Side-chain replacements in an antibody Fv against a DUF4148 protein

The target is a DUF4148 domain-containing protein from Cyanophyceae: MLKYFTFAAVGLSTLMLPMAAQAGELTQREIHQERRIAQGVKSGELNPQELRNLQRREASIAAQRFRFAHNGNGLQPWERRIVNQRLDNVSHSIYKDKHD

The starting Fv, with each chain numbered sequentially and its residues prefixed H: or L: (target residues have no prefix), is: VH: EVQLVESGGDLVKPGGSLKLSCAASRFTSSNYAMSWVRQTPDKRLEWVATISSSGSNKYYPDSVKGRFTISRDNAKNTLYLQMSSLRSEDTAMYYCARNYFFILEYWGQGTSVTVSS VL: DVVMTQTPLSLPVSLGDQASISCRSSQSIDEFLIFNSLHWYLQKPGQSPKVLMYKHYNLESGVSDRFSGSGSGTDFTLKISRVEAEDLGVYFCSQSYLYPFTFGAGTKLELK

Predicted structure:
């Protein structure tokens, strides 16, 4: 059951673990939003089309954060701002989709 | 052991109306989305409606949209299906179901609706 | 609407046989990486349908190890390794990829 809600980024290399502390805040935001999406599906507030759109955006954000964190300089402040803005946009979409 | 008991099925004439009920027990229905599914005489299954746990979101196929209304009373742990403008093709066994996400996890025993002249 | 096509519609077996039921969707329903969009239900004679919880993640959560599911995209299969009397009935596949949720016509698993 829990595995149905595992984000598509499963299979990330073990080399990511040493950098998780610096990306921990953004990773925690991604996990929190995955849980919000799962809750909306469980309650029936999100339809299958809304779920699919939100999951694609979450996967894209996670992939971008991973690339930023591993492009040789770690996660820079401007890269962190980009990821946070996309997470804010997704957070707003989750709210709107659950309340429309 | 989840229990769902449908009632209110009857013989009605075309153009008539009928309200089905589903009494839920042994779980708190306000935590779950719920659905109606019907089985026609040829044994095919057709999804009829889904309602969110709060009752704020309702979904229907085009075949019943505008004629059927799903509703719930969470204080009574009860799900409803108001049917109007009934047609012969609405003849079926109507099941209520508790959703687990998009899965119809538990089904009741059904209530029979016959639409005939 | 996503059309679900099951084959065969009738599957006569002897107890202990291996059985295989196919379900094909009119479009790919395999996009949900964290949700299974394809489900199986069994309706035993005189009963309402019941969900079959299968797939390797759920093999030990209340579904007999005799049942296994496979497939992706548009082609899905349910296999029963050793048919028992309690397995007899009508098997329906269903998709939850899009509203409206749709079902296959059913496969009746019955004794020869």
């Amino acid at each position: 059951m829990l595995k149905y809600f595992t984000f598509a980024a499963v299979g990330l290399s073990t080399l990511m673990l040493p950098m998780a502390a610096q990306a921990g805040e953004l990773t925690q935001r991604e996990i929190h939003q995955e849980r919000r999406i799962a809750q909306g599906v469980k309650s029936g507030e999100l339809n299958p089309q809304e779920l699919r759109n939100l999951q694609r955006r979450e996967a894209s954000i996670a992939a971008q954060r991973f690339r930023f964190a591993h492009n040789g300089n770690g996660l820079q402040p401007w890269e962190r701002r980009i990821v946070n803005q996309r997470l804010d946009n997704v957070s707003h979409s989750i709210y709107k989709d659950k309340h429309d | 052991e989840v229990q769902l008991v449908e009632s209110g099925g009857d013989l009605v004439k075309p153009g008539g109306s009928l309200k089905l009920s589903c009494a839920a027990s042994r779980f708190t229905s306000s935590n779950y989305a719920m659905s109606w599914v019907r089985q026609t005489p040829d044994k095919r299954l057709e999804w009829v409606a889904t309602i969110s746990s709060s009752g704020s979101n309702k979904y229907y196929p085009d075949s019943v949209k505008g004629r059927f209304t799903i509703s719930r009373d969470n204080a009574k742990n009860t799900l409803y299906l108001q049917m109007s403008s009934l047609r012969s093709e609405d003849t079926a066994m109507y099941y209520c179901a508790r959703n687990y996400f998009f899965i119809l996890e538990y089904w009741g025993q059904g209530t029979s609706v016959t639409v005939s002249s | 609407d996503v059309v679900m096509t099951q084959t065969p519609l009738s599957l006569p077996v002897s107890l202990g046989d291996q059985a295989s039921i196919s379900c094909r969707s009119s479009q790919s329903i395999d996009e949900f990486l964290i949700f299974n969009s394809l489900h199986w239900y069994l309706q035993k004679p005189g009963q309402s349908p019941k969900v079959l919880m299968y797939k390797h993640y759920n093999l030990e959560s209340g579904v007999s190890d005799r049942f296994s599911g496979s497939g992706s995209g548009t082609d899905f299969t349910l296999k029963i390794s050793r048919v028992e009397a309690e397995d007899l009935g009508v098997y329906f596949c269903s998709q939850s990829y899009l509203y409206p949720f749709t079902f296959g016509a059913g496969t009746k698993l019955e004794l020869k």

All structures and effects on binding come from comparing computed models, not from measurement.

1. The first variant is L:E31L. In the starting design, the initial incumbent, this CDR-L1 glutamate lies against R52 and forms a salt bridge with it. In essence, the replacement leaves predicted binding where it was. The leucine makes no lasting contact, the binder repositions, and L:F35 reaches A38. Either the salt bridge contributes little or the new contact offsets its loss.

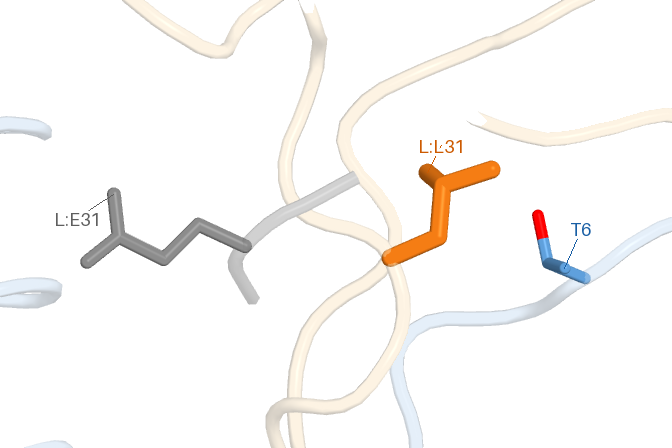
L:E31L near T6, with the old binder overlaid on the new pose; in close-ups the old side chain is gray, the new one orange and target residues blue. In every panel, a dashed line is a polar contact in that particular model; the text follows the consensus of the predictions, so the two can differ.

2. L:F32E puts a negative charge in place of a CDR-L1 phenylalanine that has no regular contact with the target. If the binder acquires it, the complex is expected to be about as stable as before. The pose moves, but the glutamate also finds no partner, which probably explains why so drastic a chemical change matters so little.

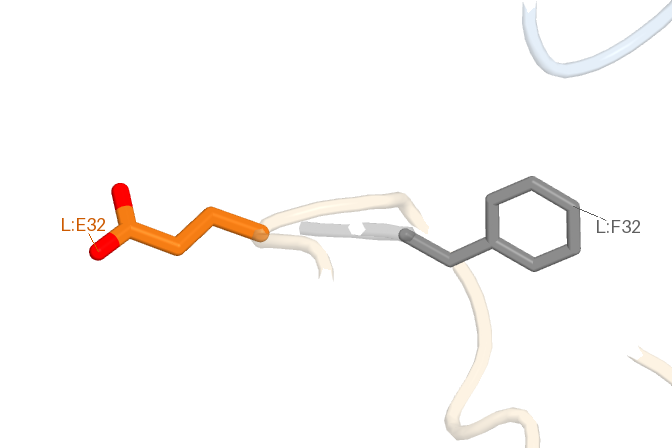
L:F32E, with the old binder overlaid on the new pose and no target residue near enough to draw.

3. H:F102Q replaces a CDR-H3 ring that rests against V41, N47 and P48. Following this replacement, the complex shows impaired binding in the model. Glutamine keeps only V41, and the backbone hydrogen bond from L:Y97 to R52 also disappears. A flexible, polar side chain apparently cannot cover this largely nonpolar patch as the ring does.

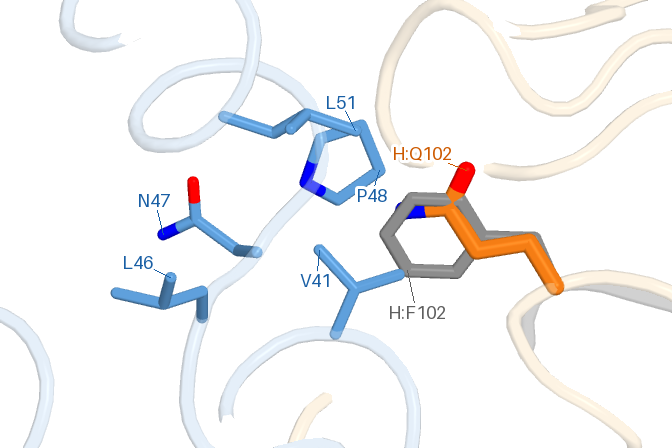
L46, N47, P48, V41 and L51 around the H:F102Q replacement.

4. L:L98N alters a CDR-L3 leucine that only grazes P48, Q49 and R52. Swap in asparagine and the Fv ends up a stronger predicted binder, becoming the incumbent. The amide hydrogen-bonds to R52, although H:Y59 loses its contact with N47 and L:F35 its contact with V41. A polar partner for the arginine seems to be worth more than a loosely placed hydrophobic group.

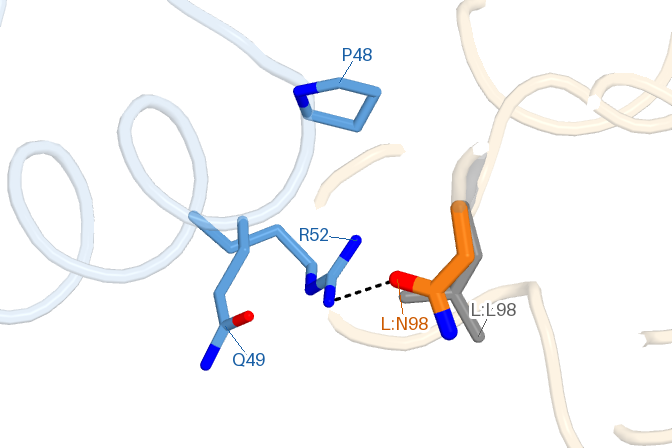
L:L98N beside P48, Q49 and R52.

5. H:S53T adds a methyl group to a CDR-H2 serine that lies against S43 and shares a backbone-to-backbone hydrogen bond with it. This variant behaves as an improved binder in the model and becomes the incumbent, retaining L:L98N. Threonine keeps both interactions, while the binder resettles and H:Y59 regains N47. The branched side chain may steady the loop, though its own contacts do not explain the gain.

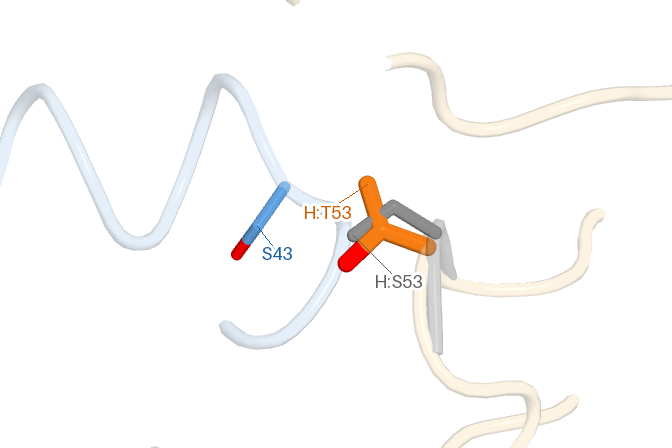
H:S53T next to S43, with the old binder overlaid on the new pose.

6. H:Y59K replaces a CDR-H2 tyrosine that hydrogen-bonds to the backbone of G44 and E45 and leans on N47. The variant shows poorer predicted binding. Lysine holds none of these contacts, and in the altered pose new ones, L:F32 with R56 and L:F101 with P48, fail to compensate. The rigid ring probably presents its hydroxyl to the target loop in a way that lysine cannot imitate.

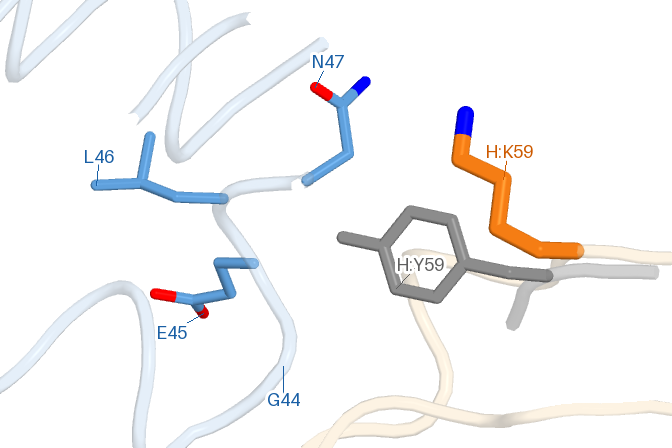
H:Y59K with G44, E45, L46 and N47.

7. L:L38I exchanges a CDR-L1 leucine, which does not engage the target, for its isomer. Predicted binding goes essentially nowhere. Isoleucine is likewise unengaged. As the pose adjusts, L:E31 loses a salt bridge that it makes with R56 in the incumbent, suggesting that this ion pair is also dispensable.

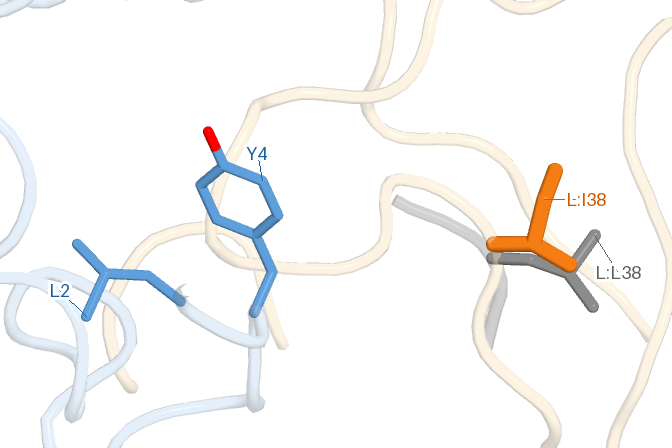
L:L38I with target residues L2 and Y4.

8. L:I34N makes a polar residue of a CDR-L1 isoleucine that only brushes Q55. Assuming the binder acquires it, the modelled complex stays about as stable. Asparagine forms no persistent contact, and H:Y59 slips off N47 as the binder moves. The isoleucine seems to have had little packing to lose.

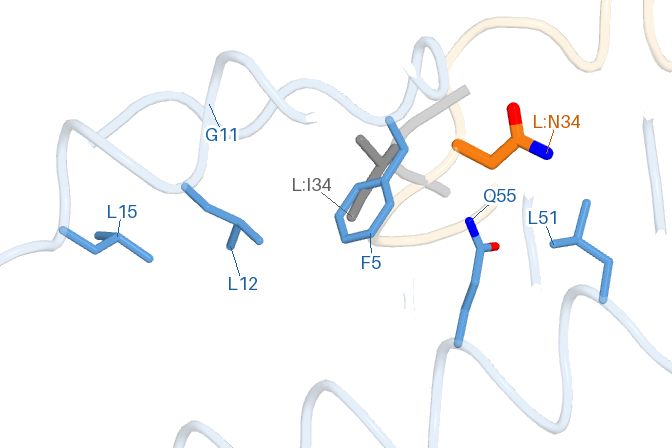
L:I34N with nearby target residues, including F5, L51 and Q55.

9. L:Y99R replaces a CDR-L3 tyrosine that sits against N47 and P48. Following this change, predicted binding is severely impaired. Arginine keeps N47 but loses P48, and H:Y59 also leaves N47. In the rearranged complex H:F102 reaches L51 and L:F101 reaches P48, without rescuing it. Aromatic rings pack well against proline, so the likely cause is the loss of that fit, perhaps compounded by a positive charge near an arginine-rich helix.

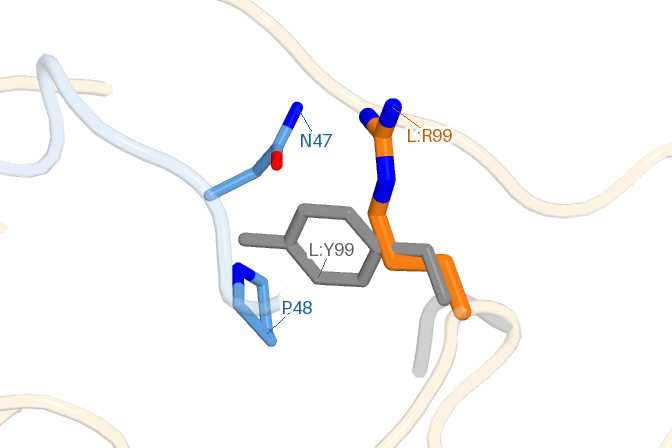
L:Y99R beside N47 and P48.

10. L:N36Y enlarges a CDR-L1 asparagine that has no consistent target contact in the incumbent. Swap in tyrosine and the Fv is predicted to bind much as before. The pose changes, but the ring finds no stable resting place on the target, so its extra surface presumably goes unused.

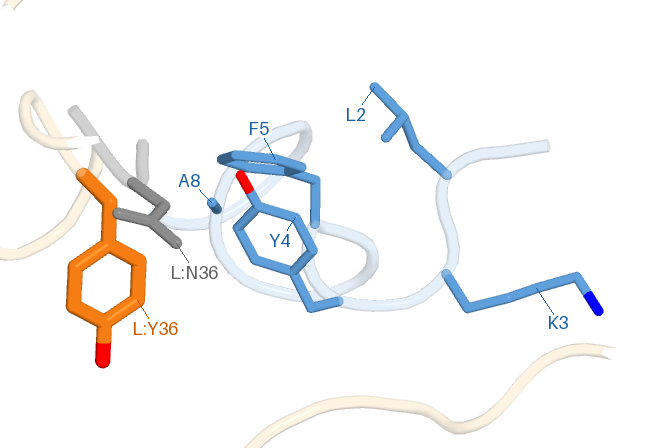
L:N36Y with L2, K3, Y4, F5 and A8 of the target.

11. L:L33I moves the branch point of a CDR-L1 leucine that lightly touches R52 and Q55. The variant behaves in the model as the incumbent's equivalent. Isoleucine loses even that touch, while a change in pose brings L:E31 against R52 and L:I34 against A9. The loop appears to trade marginal contacts without net benefit.

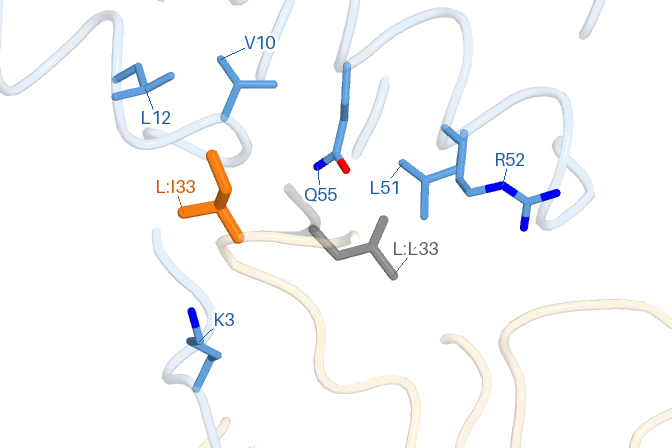
L:L33I with surrounding target residues, including L51, R52 and Q55.

12. H:F101Y adds a hydroxyl to a CDR-H3 ring that lies across A38, V41 and K42. The variant shows essentially unchanged predicted binding. Tyrosine covers the same residues; with some movement of the binder, H:F102 gains L51 and L:E31 loses its bridge to R56. The shared ring probably does the work, with the hydroxyl merely tolerated.

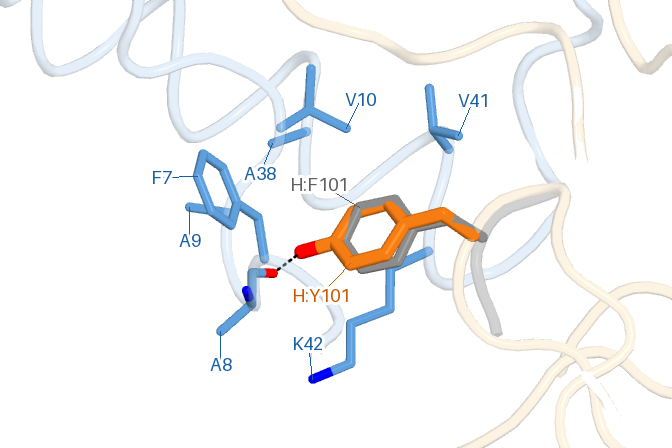
H:F101Y with nearby target residues, including A38, V41 and K42.

13. L:N36V places a small hydrophobic side chain at the unengaged CDR-L1 asparagine. On balance, predicted binding moves neither up nor down. Valine does contact Y4 and F5, but the repositioned binder gives up the H:Y59 contact with N47 and the L:E31 bridge to R56. Since asparagine, tyrosine and valine fare alike, this position seems to matter little.

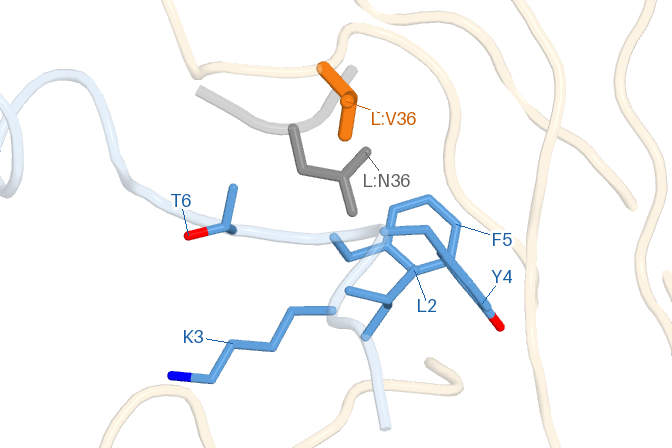
L:N36V with the target stretch from L2 to T6.

14. H:N57K lengthens and charges a CDR-H2 asparagine that only skims G44, E45, K98 and D100. With this replacement the complex is expected to be more stable, and the variant becomes the incumbent. In an adjusted pose, lysine lies along E45, hydrogen-bonds to the backbone of E45 and D97, and forms a salt bridge with D100. Its reach and positive charge plausibly suit this acidic site, where the target's loop meets its C-terminal end.

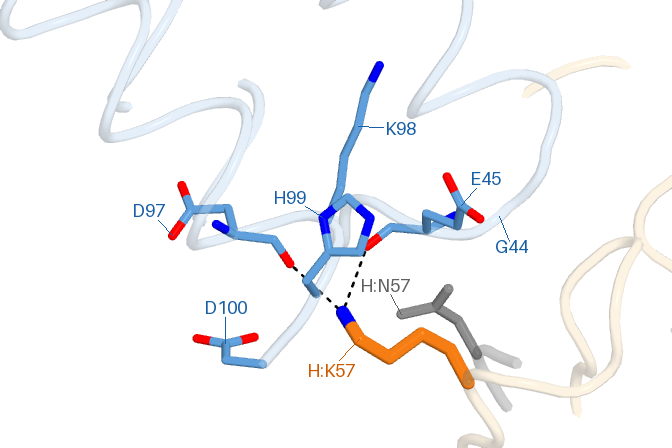
H:N57K with G44, E45 and D97 through D100.

15. H:A33L adds bulk to a CDR-H1 alanine at the fringe of K42, S43 and G44. Following the replacement, the complex shows weaker predicted binding. Leucine presses against G44, and L:F101 gains contact with P48. These added contacts do not account for the decline; one possibility is that leucine crowds a loop that needs to sit close.

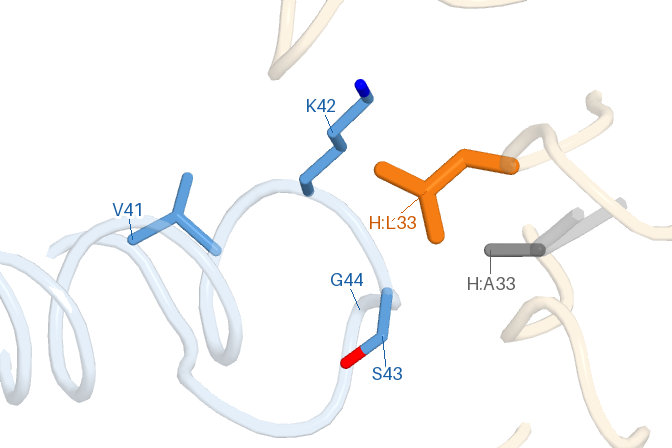
H:A33L beside V41, K42, S43 and G44.

The best design overall carries L:L98N/H:S53T/H:N57K. It is predicted to bind far better than the starting Fv, although confidence in its modelled interface is only moderate. Its sequence is: VH: EVQLVESGGDLVKPGGSLKLSCAASRFTSSNYAMSWVRQTPDKRLEWVATISTSGSKKYYPDSVKGRFTISRDNAKNTLYLQMSSLRSEDTAMYYCARNYFFILEYWGQGTSVTVSS VL: DVVMTQTPLSLPVSLGDQASISCRSSQSIDEFLIFNSLHWYLQKPGQSPKVLMYKHYNLESGVSDRFSGSGSGTDFTLKISRVEAEDLGVYFCSQSYNYPFTFGAGTKLELK

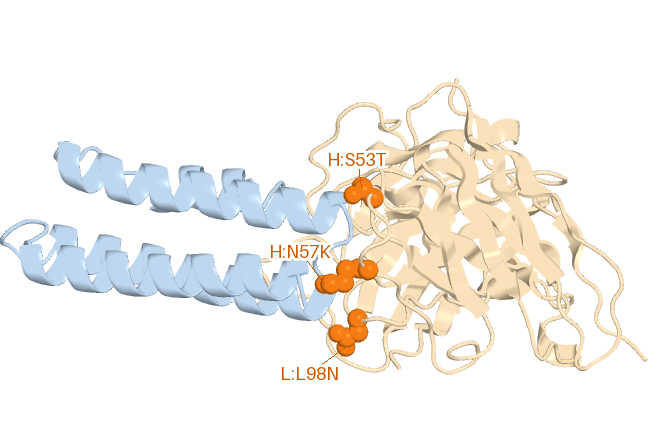
The whole final complex, with the target pale blue, the binder pale orange and side chains that differ from the start shown as orange spheres.

The predictions favor a binder that grips the target's G44–N47 loop and the helices on either side. Aromatic rings carry the packing: H:F102 over V41, N47, P48 and L51, L:Y99 against N47 and P48, and phenylalanine or tyrosine at H:101 across A38, V41 and K42. Polar groups do best where they reach a definite partner: H:Y59 at the G44 backbone, lysine at H:57 at the E45 and D97 backbone and the D100 side chain, and asparagine at L:98 at R52, which the L:Y97 backbone also holds. Threonine is preferred to serine at H:53, against S43.

The models argue against exchanging the rings at H:59, H:102 and especially L:99 for long polar or charged side chains, and against bulk at H:33. CDR-L1 tolerates varied chemistry, even loss of the L:E31 salt bridge, but none of the replacements tried there brings a predicted gain.